Q: What chemical problem does this site on a bacterial DUF2283 domain-containing protein pose for a nanobody?

A: It mixes many acidic side chains with a few basic and hydrophobic ones, and burying charge is costly without a partner. All structures and outcomes here are computed, not measured.

Q: Both chains are numbered sequentially, without antibody numbering.

The target is: MNISYDKQADAMYIRFQEDKVEKTIKIQEGIIIDINSNGNLLGIELLDVSLKMPLESLSHIGFDFPIEKHKTLTSA

The starting nanobody is: QVQLVESGGGLVQPGGSLRLSCAASGITGSIRYMGWYRQAPGKQRELVARSSIDGSTRYADSVKGRFTISRDNDKSTVYLQMNSLKPEDTAVYYCNIVIRLRYGGLYKSSWGQGTQVTVSS

In silico complex, binder last:
């Protein structure tokens, strides 16, 4: 999973997997998803990020994954 | 290849109104934002108003309640209605468009040449 922020566009992209974008769907104002031809989630695009959250919060990212280190999630 | 053509600037007295227009052509991606920035002499360029593709808007605090951004999605045109103008609104106003490239998370920003707005008695 890759998270990027473009300061000039004030846009964040959360990429779950790499594939060709088939559809781009607005879920709500400033929240857009990309899906592939199979309907699988590729990424989430957030617009106007500075209006949705303090930009300071982008310097601190916590992951609470209750997944054991030796267990691998199957892709697809 | 994005081309932005601004119009509607000029000289106006304090308390007056102006309407800026910006027509975009040559767009090769999905529009994410259209908006206006301004730069007064000796100052940094600042955001005035921005409209997201999803219809949300953002204004500088100094123009809230006086300026209104709107857009015509069919014509790829953004407008700025400026009411109750003050001398401190004097600046070059720049049209800006942000497009998303095919690969998600990559963006391109394009700028107009600017239109002068002068508010003076």
């Amino acid at each position: 999973m890759n998270i990027s922020y473009d300061k000039q566009a004030d846009a964040m992209y959360i990429r779950f997997q790499e594939d060709k974008v088939e559809k781009t769907i607005k879920i709500q104002e400033g929240i857009i998803i990309d899906i592939n031809s199979n309907g699988n989630l590729l990424g989430i695009e957030l617009l106007d990020v500075s209006l949705k959250m303090p930009l300071e919060s982008l310097s601190h990212i916590g992951f609470d994954f209750p997944i054991e280190k030796h267990k691998t999630l199957t892709s697809a | 290849q994005v081309q932005l053509v601004e119009s509607g600037g000029g000289l106006v007295q304090p308390g007056g109104s102006l309407r800026l227009s910006c027509a975009a052509s040559g767009i090769t991606g999905s529009i994410r934002y259209m908006g206006w920035y301004r730069q007064a002499p000796g100052k940094q360029r600042e955001l005035v108003a921005r409209s997201s593709i999803d219809g949300s808007t953002r204004y500088a605090d100094s123009v809230k309640g006086r300026f209104t951004i709107s857009r015509d999605n069919d014509k790829s045109t953004v407008y700025l209605q400026m009411n109750s103008l003050k001398p401190e609104d004097t600046a070059v106003y720049y049209c800006n468009i942000v497009i998303r490239l095919r690969y998600g998370g990559l963006y391109k920003s394009s700028w107009g040449q600017g239109t002068q707005v002068t508010v003076s008695s």

Each round mutates the best design so far. Is binding worse or better with arginine 32 to asparagine, in CDR1?

A: Worse, by prediction. Arg32 forms a salt bridge with target Glu45 and rests against Leu47. The variant cannot be placed reliably, perhaps because asparagine lacks the reach and charge.

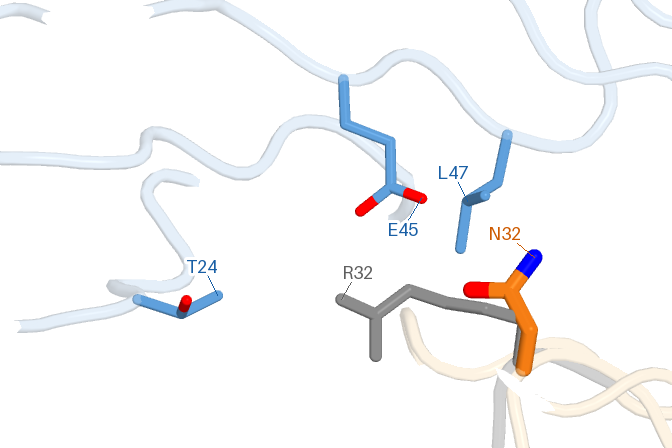
Arginine 32 to asparagine, overlaid on the earlier pose near target Glu45 and Leu47, with old side chains gray, new orange and target residues blue. The close-ups each come from a single predicted structure, whose polar contacts are dashed; the text goes by what most predictions agree on, which may be fewer bonds.

Q: Does isoleucine 53 to valine, in CDR2, impair binding?

A: No, predicted binding is intact. Either side chain only grazes target Leu47, so one carbon seems to matter little. The starting design stays.

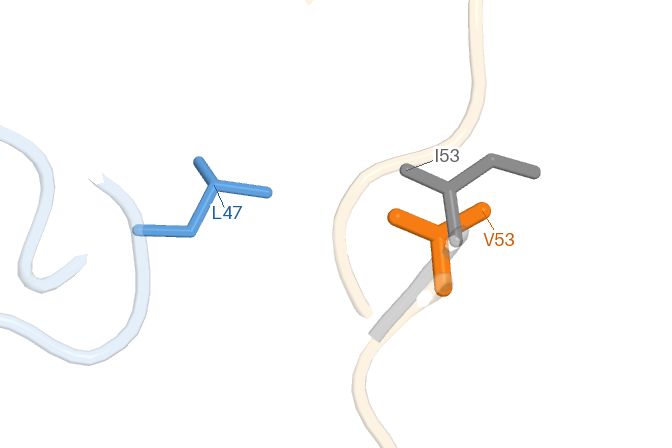
Isoleucine 53 to valine, beside target Leu47.

Q: Do serine 56 to leucine in CDR2 and valine 98 to isoleucine in CDR3 compromise binding?

A: No, they are a predicted improvement, and both carry forward. Leu56 trades a hydrogen bond to target Asp48 for packing against Asp48 and Leu51, while Ile98 touches target Gln8 as well as Ala9. Binder Asp54 gains a salt bridge and Arg50 loses its own. Added packing may explain the gain, but neither mutation is isolated.

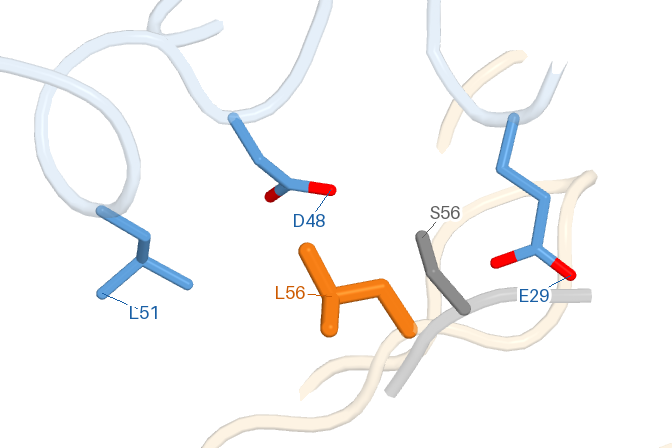
Serine 56 to leucine, near target Asp48 and Leu51.

Q: Do aspartate 54 to isoleucine and isoleucine 98 to arginine undermine the design?

A: Yes, severely, in the model. Asp54 pairs with target Lys26 and bonds to the Gly30 backbone, which isoleucine's side chain cannot do, and arginine may crowd target Ala9. No dependable pose emerges to check either idea.

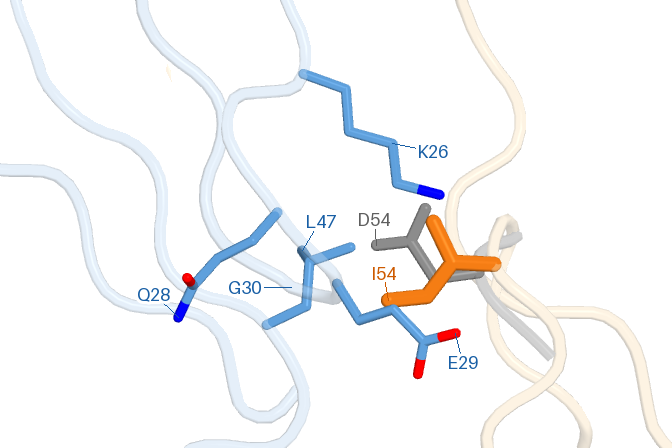
Aspartate 54 to isoleucine, overlaid on the earlier pose near target Lys26 and Gly30.

Q: Claim: methionine 34 to valine, isoleucine 98 to threonine, arginine 100 to serine and tyrosine 103 to glycine make a better binder. Agree?

A: Disagree; predicted binding is far worse. CDR3 loses Arg100's salt bridges to target Asp34 and Glu45, Tyr103's hydrogen bonds to target Arg15 and Glu18, and most packing at 98. Position 34 makes no lasting contact either way.

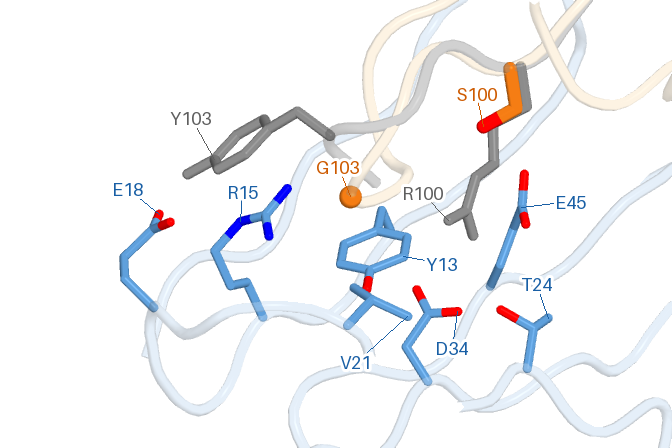
Tyrosine 103 to glycine and arginine 100 to serine, near target Arg15, Glu18, Asp34 and Glu45.

Q: With isoleucine 98 to phenylalanine and glycine 104 to tryptophan, is the nanobody a weaker or stronger partner?

A: Weaker, the predictions suggest. Phe98 keeps the same neighbors. Trp104 lies against target Tyr13, Arg15, Glu18 and Asp19, but binder positions 103 and 104 both lose hydrogen bonds to Arg15. The bulk may displace the loop.

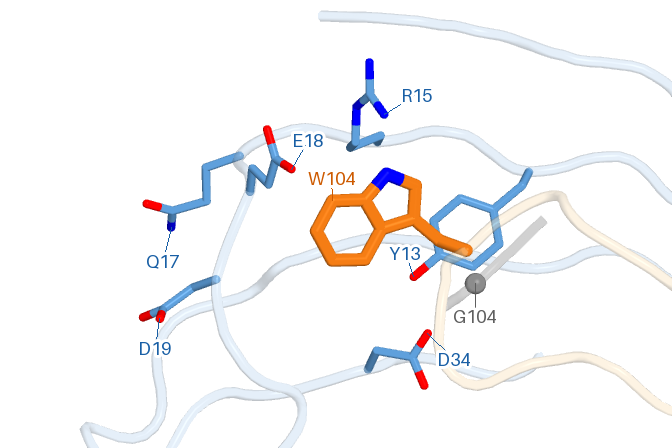
Glycine 104 to tryptophan, near target Tyr13, Arg15, Glu18 and Asp19.

Q: Is binding worse or better with arginine 58 to aspartate and glycine 104 to aspartate?

A: Much worse, as modelled. Arg58, in CDR2, bridges target Asp10 and Asp48, which would probably repel an aspartate. Asp104 only brushes target Arg15, and binder Tyr103 loses its hydrogen bonds too.

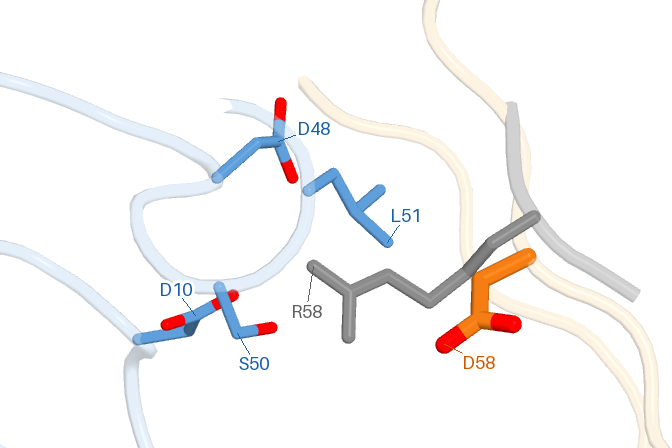
Arginine 58 to aspartate, near target Asp10 and Asp48.

Q: Does tyrosine 103 to arginine impair binding?

A: No, expected binding is about the same. Hydrogen bonds to target Arg15 and Glu18 give way to a salt bridge with Glu18, possibly offset by repulsion from Arg15. Tyr103 stays for the next round.

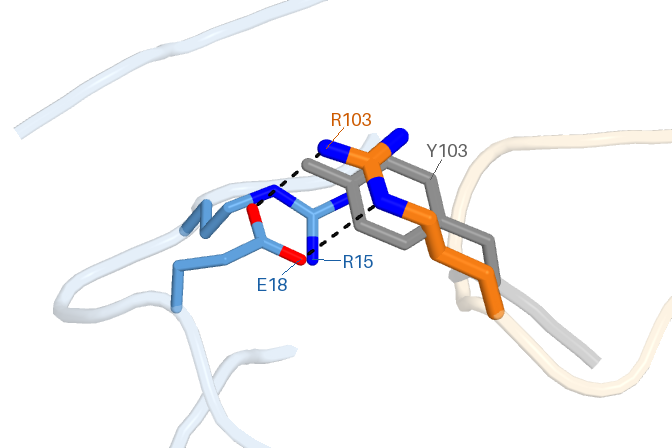
Tyrosine 103 to arginine, beside target Arg15 and Glu18.

Q: Do arginine 50 to lysine, aspartate 54 to glutamate, leucine 56 to arginine and arginine 58 to isoleucine compromise binding?

A: No, they match the best design so far in prediction, without replacing it. Lys50 drops a bond to target Gln8, Glu54 loses target Lys26 and sits near the like-charged Glu29, and Ile58 loses its salt bridges. Arg56 now pairs with target Asp48, which may compensate.

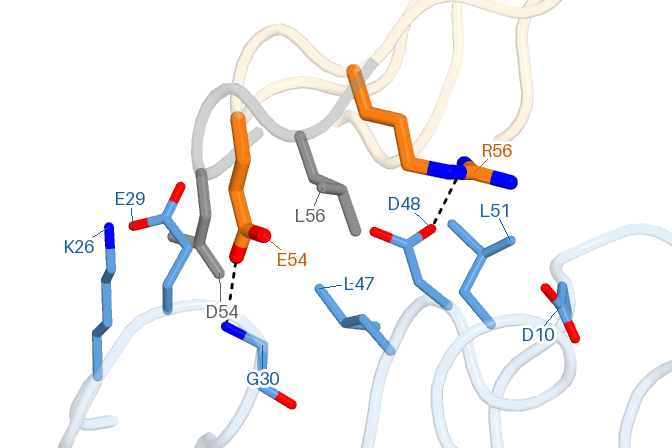
Aspartate 54 to glutamate and leucine 56 to arginine, near target Lys26, Glu29 and Asp48.

Q: Does serine 52 to asparagine, in CDR2, undermine the design?

A: No, it is predicted to build on it, and it is kept. Serine hydrogen-bonds to target Asp48, whereas the longer amide reaches both Asp48 and Glu29, a likely source of the gain. Binder Leu56 also settles against Glu29.

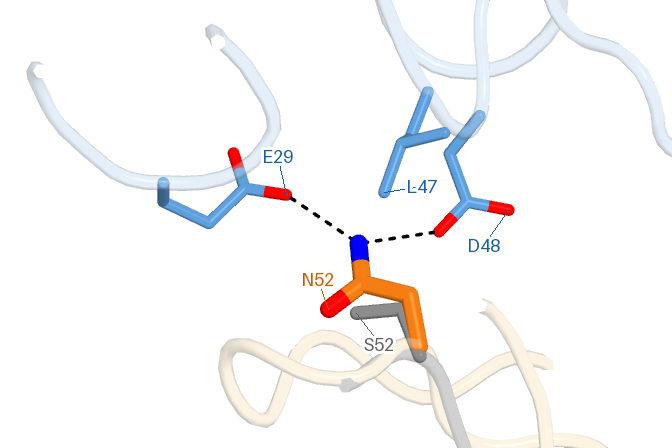
Serine 52 to asparagine, near target Glu29 and Asp48.

Q: Claim: arginine 100 to isoleucine with tyrosine 103 to isoleucine binds better. Agree?

A: Disagree; computed binding is worse. Ile100 touches target Tyr13 but abandons Asp34 and Glu45, and Ile103 only skims target Arg15. Hydrocarbon seems a poor substitute among these charges.

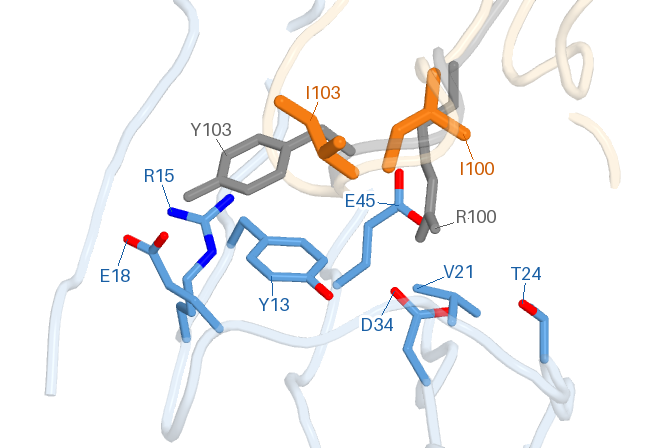
Tyrosine 103 to isoleucine and arginine 100 to isoleucine, near target Tyr13, Arg15, Asp34 and Glu45.

Q: Do glycine 29 to leucine, isoleucine 99 to valine, tyrosine 103 to arginine and glycine 104 to proline make a weaker or stronger partner?

A: Stronger, by prediction, and all four carry forward. Pro104 keeps the backbone bond to target Arg15, adds packing against Tyr13 and Val21, and may stiffen the loop. Arg103 pairs with target Glu18, while binder positions 29 and 99 make no persistent contact. Proline is a plausible cause, but it is not isolated.

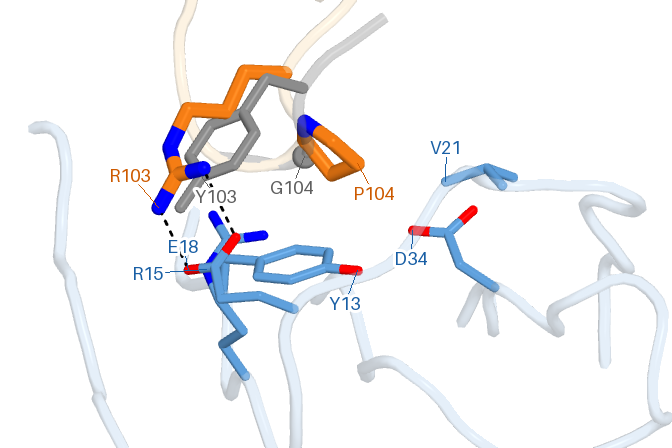
Glycine 104 to proline and tyrosine 103 to arginine, near target Tyr13, Arg15, Glu18 and Val21.

Q: Is binding worse or better with aspartate 54 to serine and glycine 105 to arginine?

A: Far worse, in the model. Ser54 keeps the bond to target Gly30 but loses Lys26. Arg105 takes over target Glu18 from binder Arg103 and sits near target Arg15, whose bond to Pro104 disappears. Glu54 loses Lys26 in a variant that holds level, so the disturbed CDR3 may matter more.

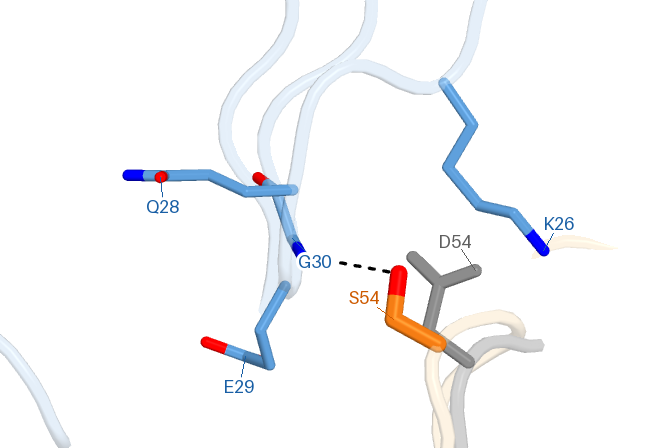
Aspartate 54 to serine, near target Lys26, Glu29 and Gly30.

Q: Does arginine 100 to asparagine impair binding?

A: Yes, predicted binding is badly impaired. Salt bridges to target Asp34 and Glu45 shrink to a hydrogen bond with Glu45. This lone mutation suggests that the acidic pair needs a long, positive partner.

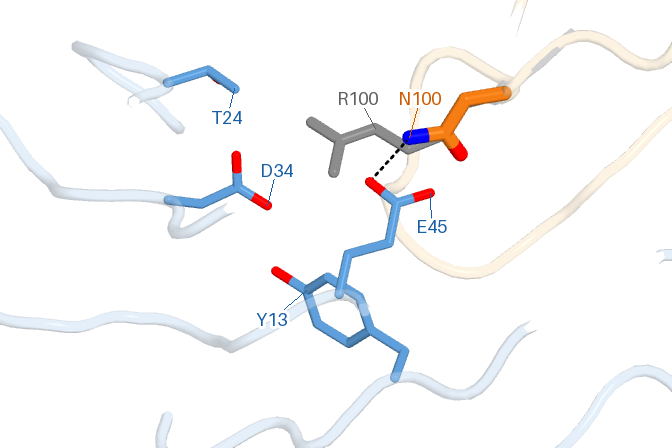
Arginine 100 to asparagine, near target Asp34 and Glu45.

Q: Do leucine 56 to isoleucine, isoleucine 98 to tyrosine, arginine 103 to tyrosine and proline 104 to glycine compromise binding?

A: Yes, heavily, as computed. Ile56 loosens from target Glu29, Asp48 and Leu51, binder Asn52 loses its bond to Glu29, and Gly104 gives up target Tyr13 and Val21. Tyr98's contact with target Gln8 and Tyr103's restored hydrogen bonds apparently cannot compensate.

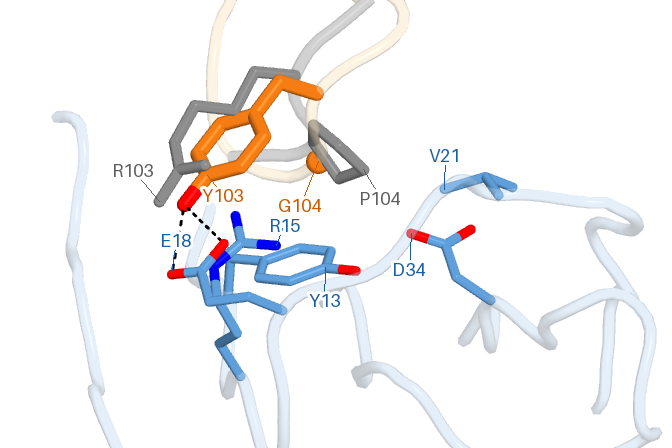
Proline 104 to glycine and arginine 103 to tyrosine, near target Tyr13, Arg15, Glu18 and Val21.

Q: Do tyrosine 33 to glutamate, arginine 58 to methionine, arginine 100 to asparagine and arginine 103 to tyrosine undermine the design?

A: Yes, predicted binding falls sharply, with no trustworthy pose. Tyr33, in CDR1, bonds to the backbone of target Ala9, Asp10 and Asp48, an unpromising spot for a negative charge. Three salt-bridging arginines also go, and Asn100 alone could account for the drop.

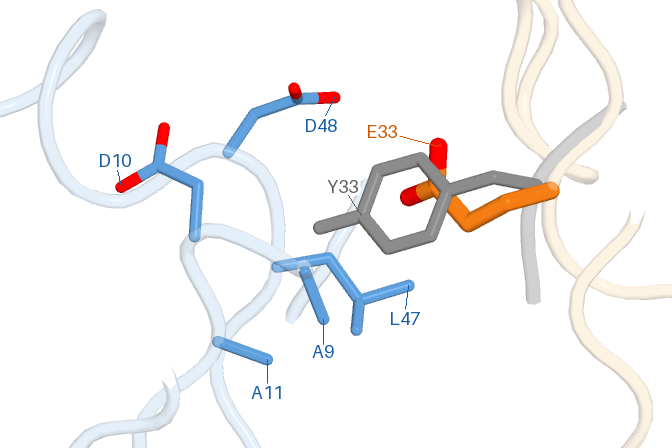
Tyrosine 33 to glutamate, overlaid on the earlier pose near target Ala9, Asp10 and Asp48.

Q: Claim: tyrosine 33 to phenylalanine with tyrosine 107 to aspartate binds better. Agree?

A: Disagree; modelled binding is far worse and the pose is uncertain. Phe33 lacks the hydrogen-bonding hydroxyl. Tyr107, in CDR3, lies against target Asp6, Ala9 and Ala11 and bonds to Glu45, so aspartate would put a charge among acids. Either mutation could be responsible.

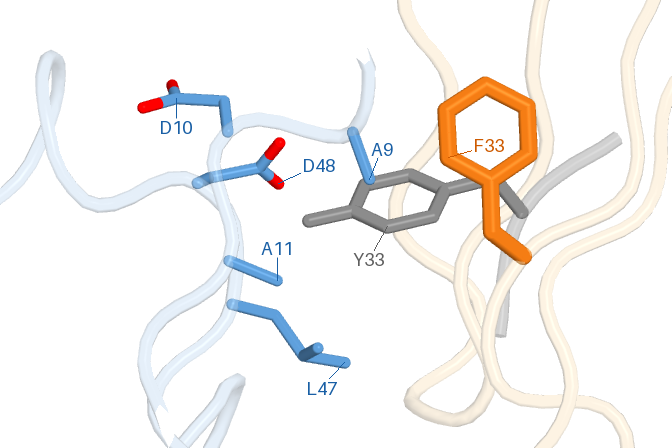
Tyrosine 33 to phenylalanine, near target Ala9, Asp10 and Asp48.

Q: Do arginine 58 to tyrosine, isoleucine 98 to leucine, arginine 100 to proline and tyrosine 107 to threonine make a weaker or stronger partner?

A: Much weaker, the predictions indicate, with no settled pose. The mutations remove charges facing target Asp10, Asp48, Asp34 and Glu45, along with the ring covering Ala9 and Ala11. Their separate effects, including Leu98's, are unknown.

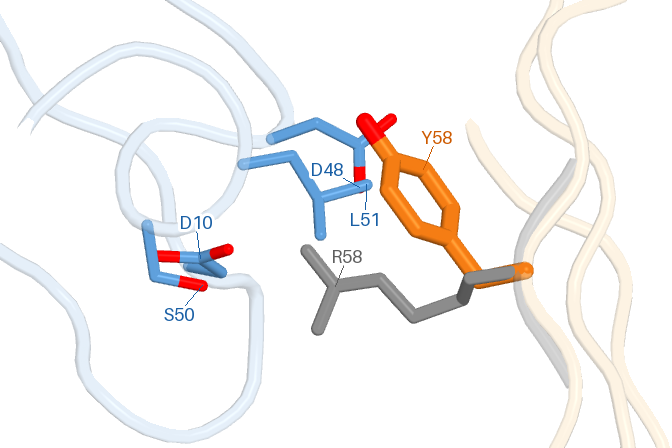
Arginine 58 to tyrosine, overlaid on the earlier pose near target Asp10 and Asp48.

Q: Which design is best overall?

A: The one carrying Leu29, Asn52, Leu56, Ile98, Val99, Arg103 and Pro104. It has a confidently modelled interface and is predicted to bind far better than the start.

Its sequence is: QVQLVESGGGLVQPGGSLRLSCAASGITLSIRYMGWYRQAPGKQRELVARSNIDGLTRYADSVKGRFTISRDNDKSTVYLQMNSLKPEDTAVYYCNIIVRLRRPGLYKSSWGQGTQVTVSS

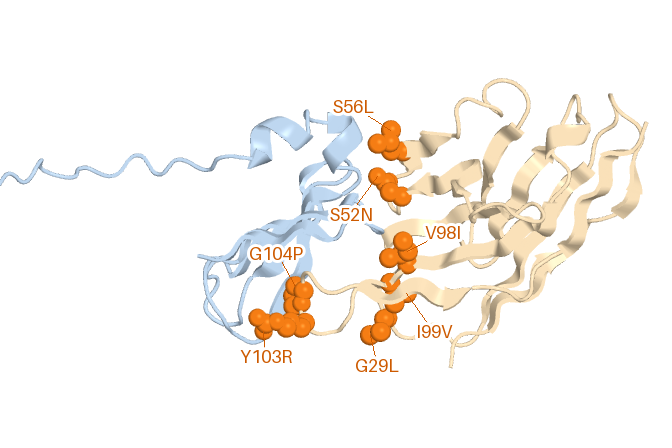
The final complex, with the target pale blue, the binder pale orange and side chains that differ from the start as orange spheres.

Q: What does this target want from a binder?

A: The predictions favor long, positive side chains facing its acids, most clearly binder Arg100 at target Asp34 and Glu45, and Arg32 at Glu45. They also favor an arginine near target Asp48, from binder position 58 or perhaps 56, and Asn52 linking that acid with Glu29.

On evidence from combined mutations, they favor binder Tyr33 and Tyr107 around target Ala9, an acid at 54, and modest packing from Leu56, Ile98 and Pro104. Position 103 accepts tyrosine or arginine. They disfavor shortening the arginines at 32 and 100, placing acids against the target's acids, and adding bulk at 98, 104 or 105.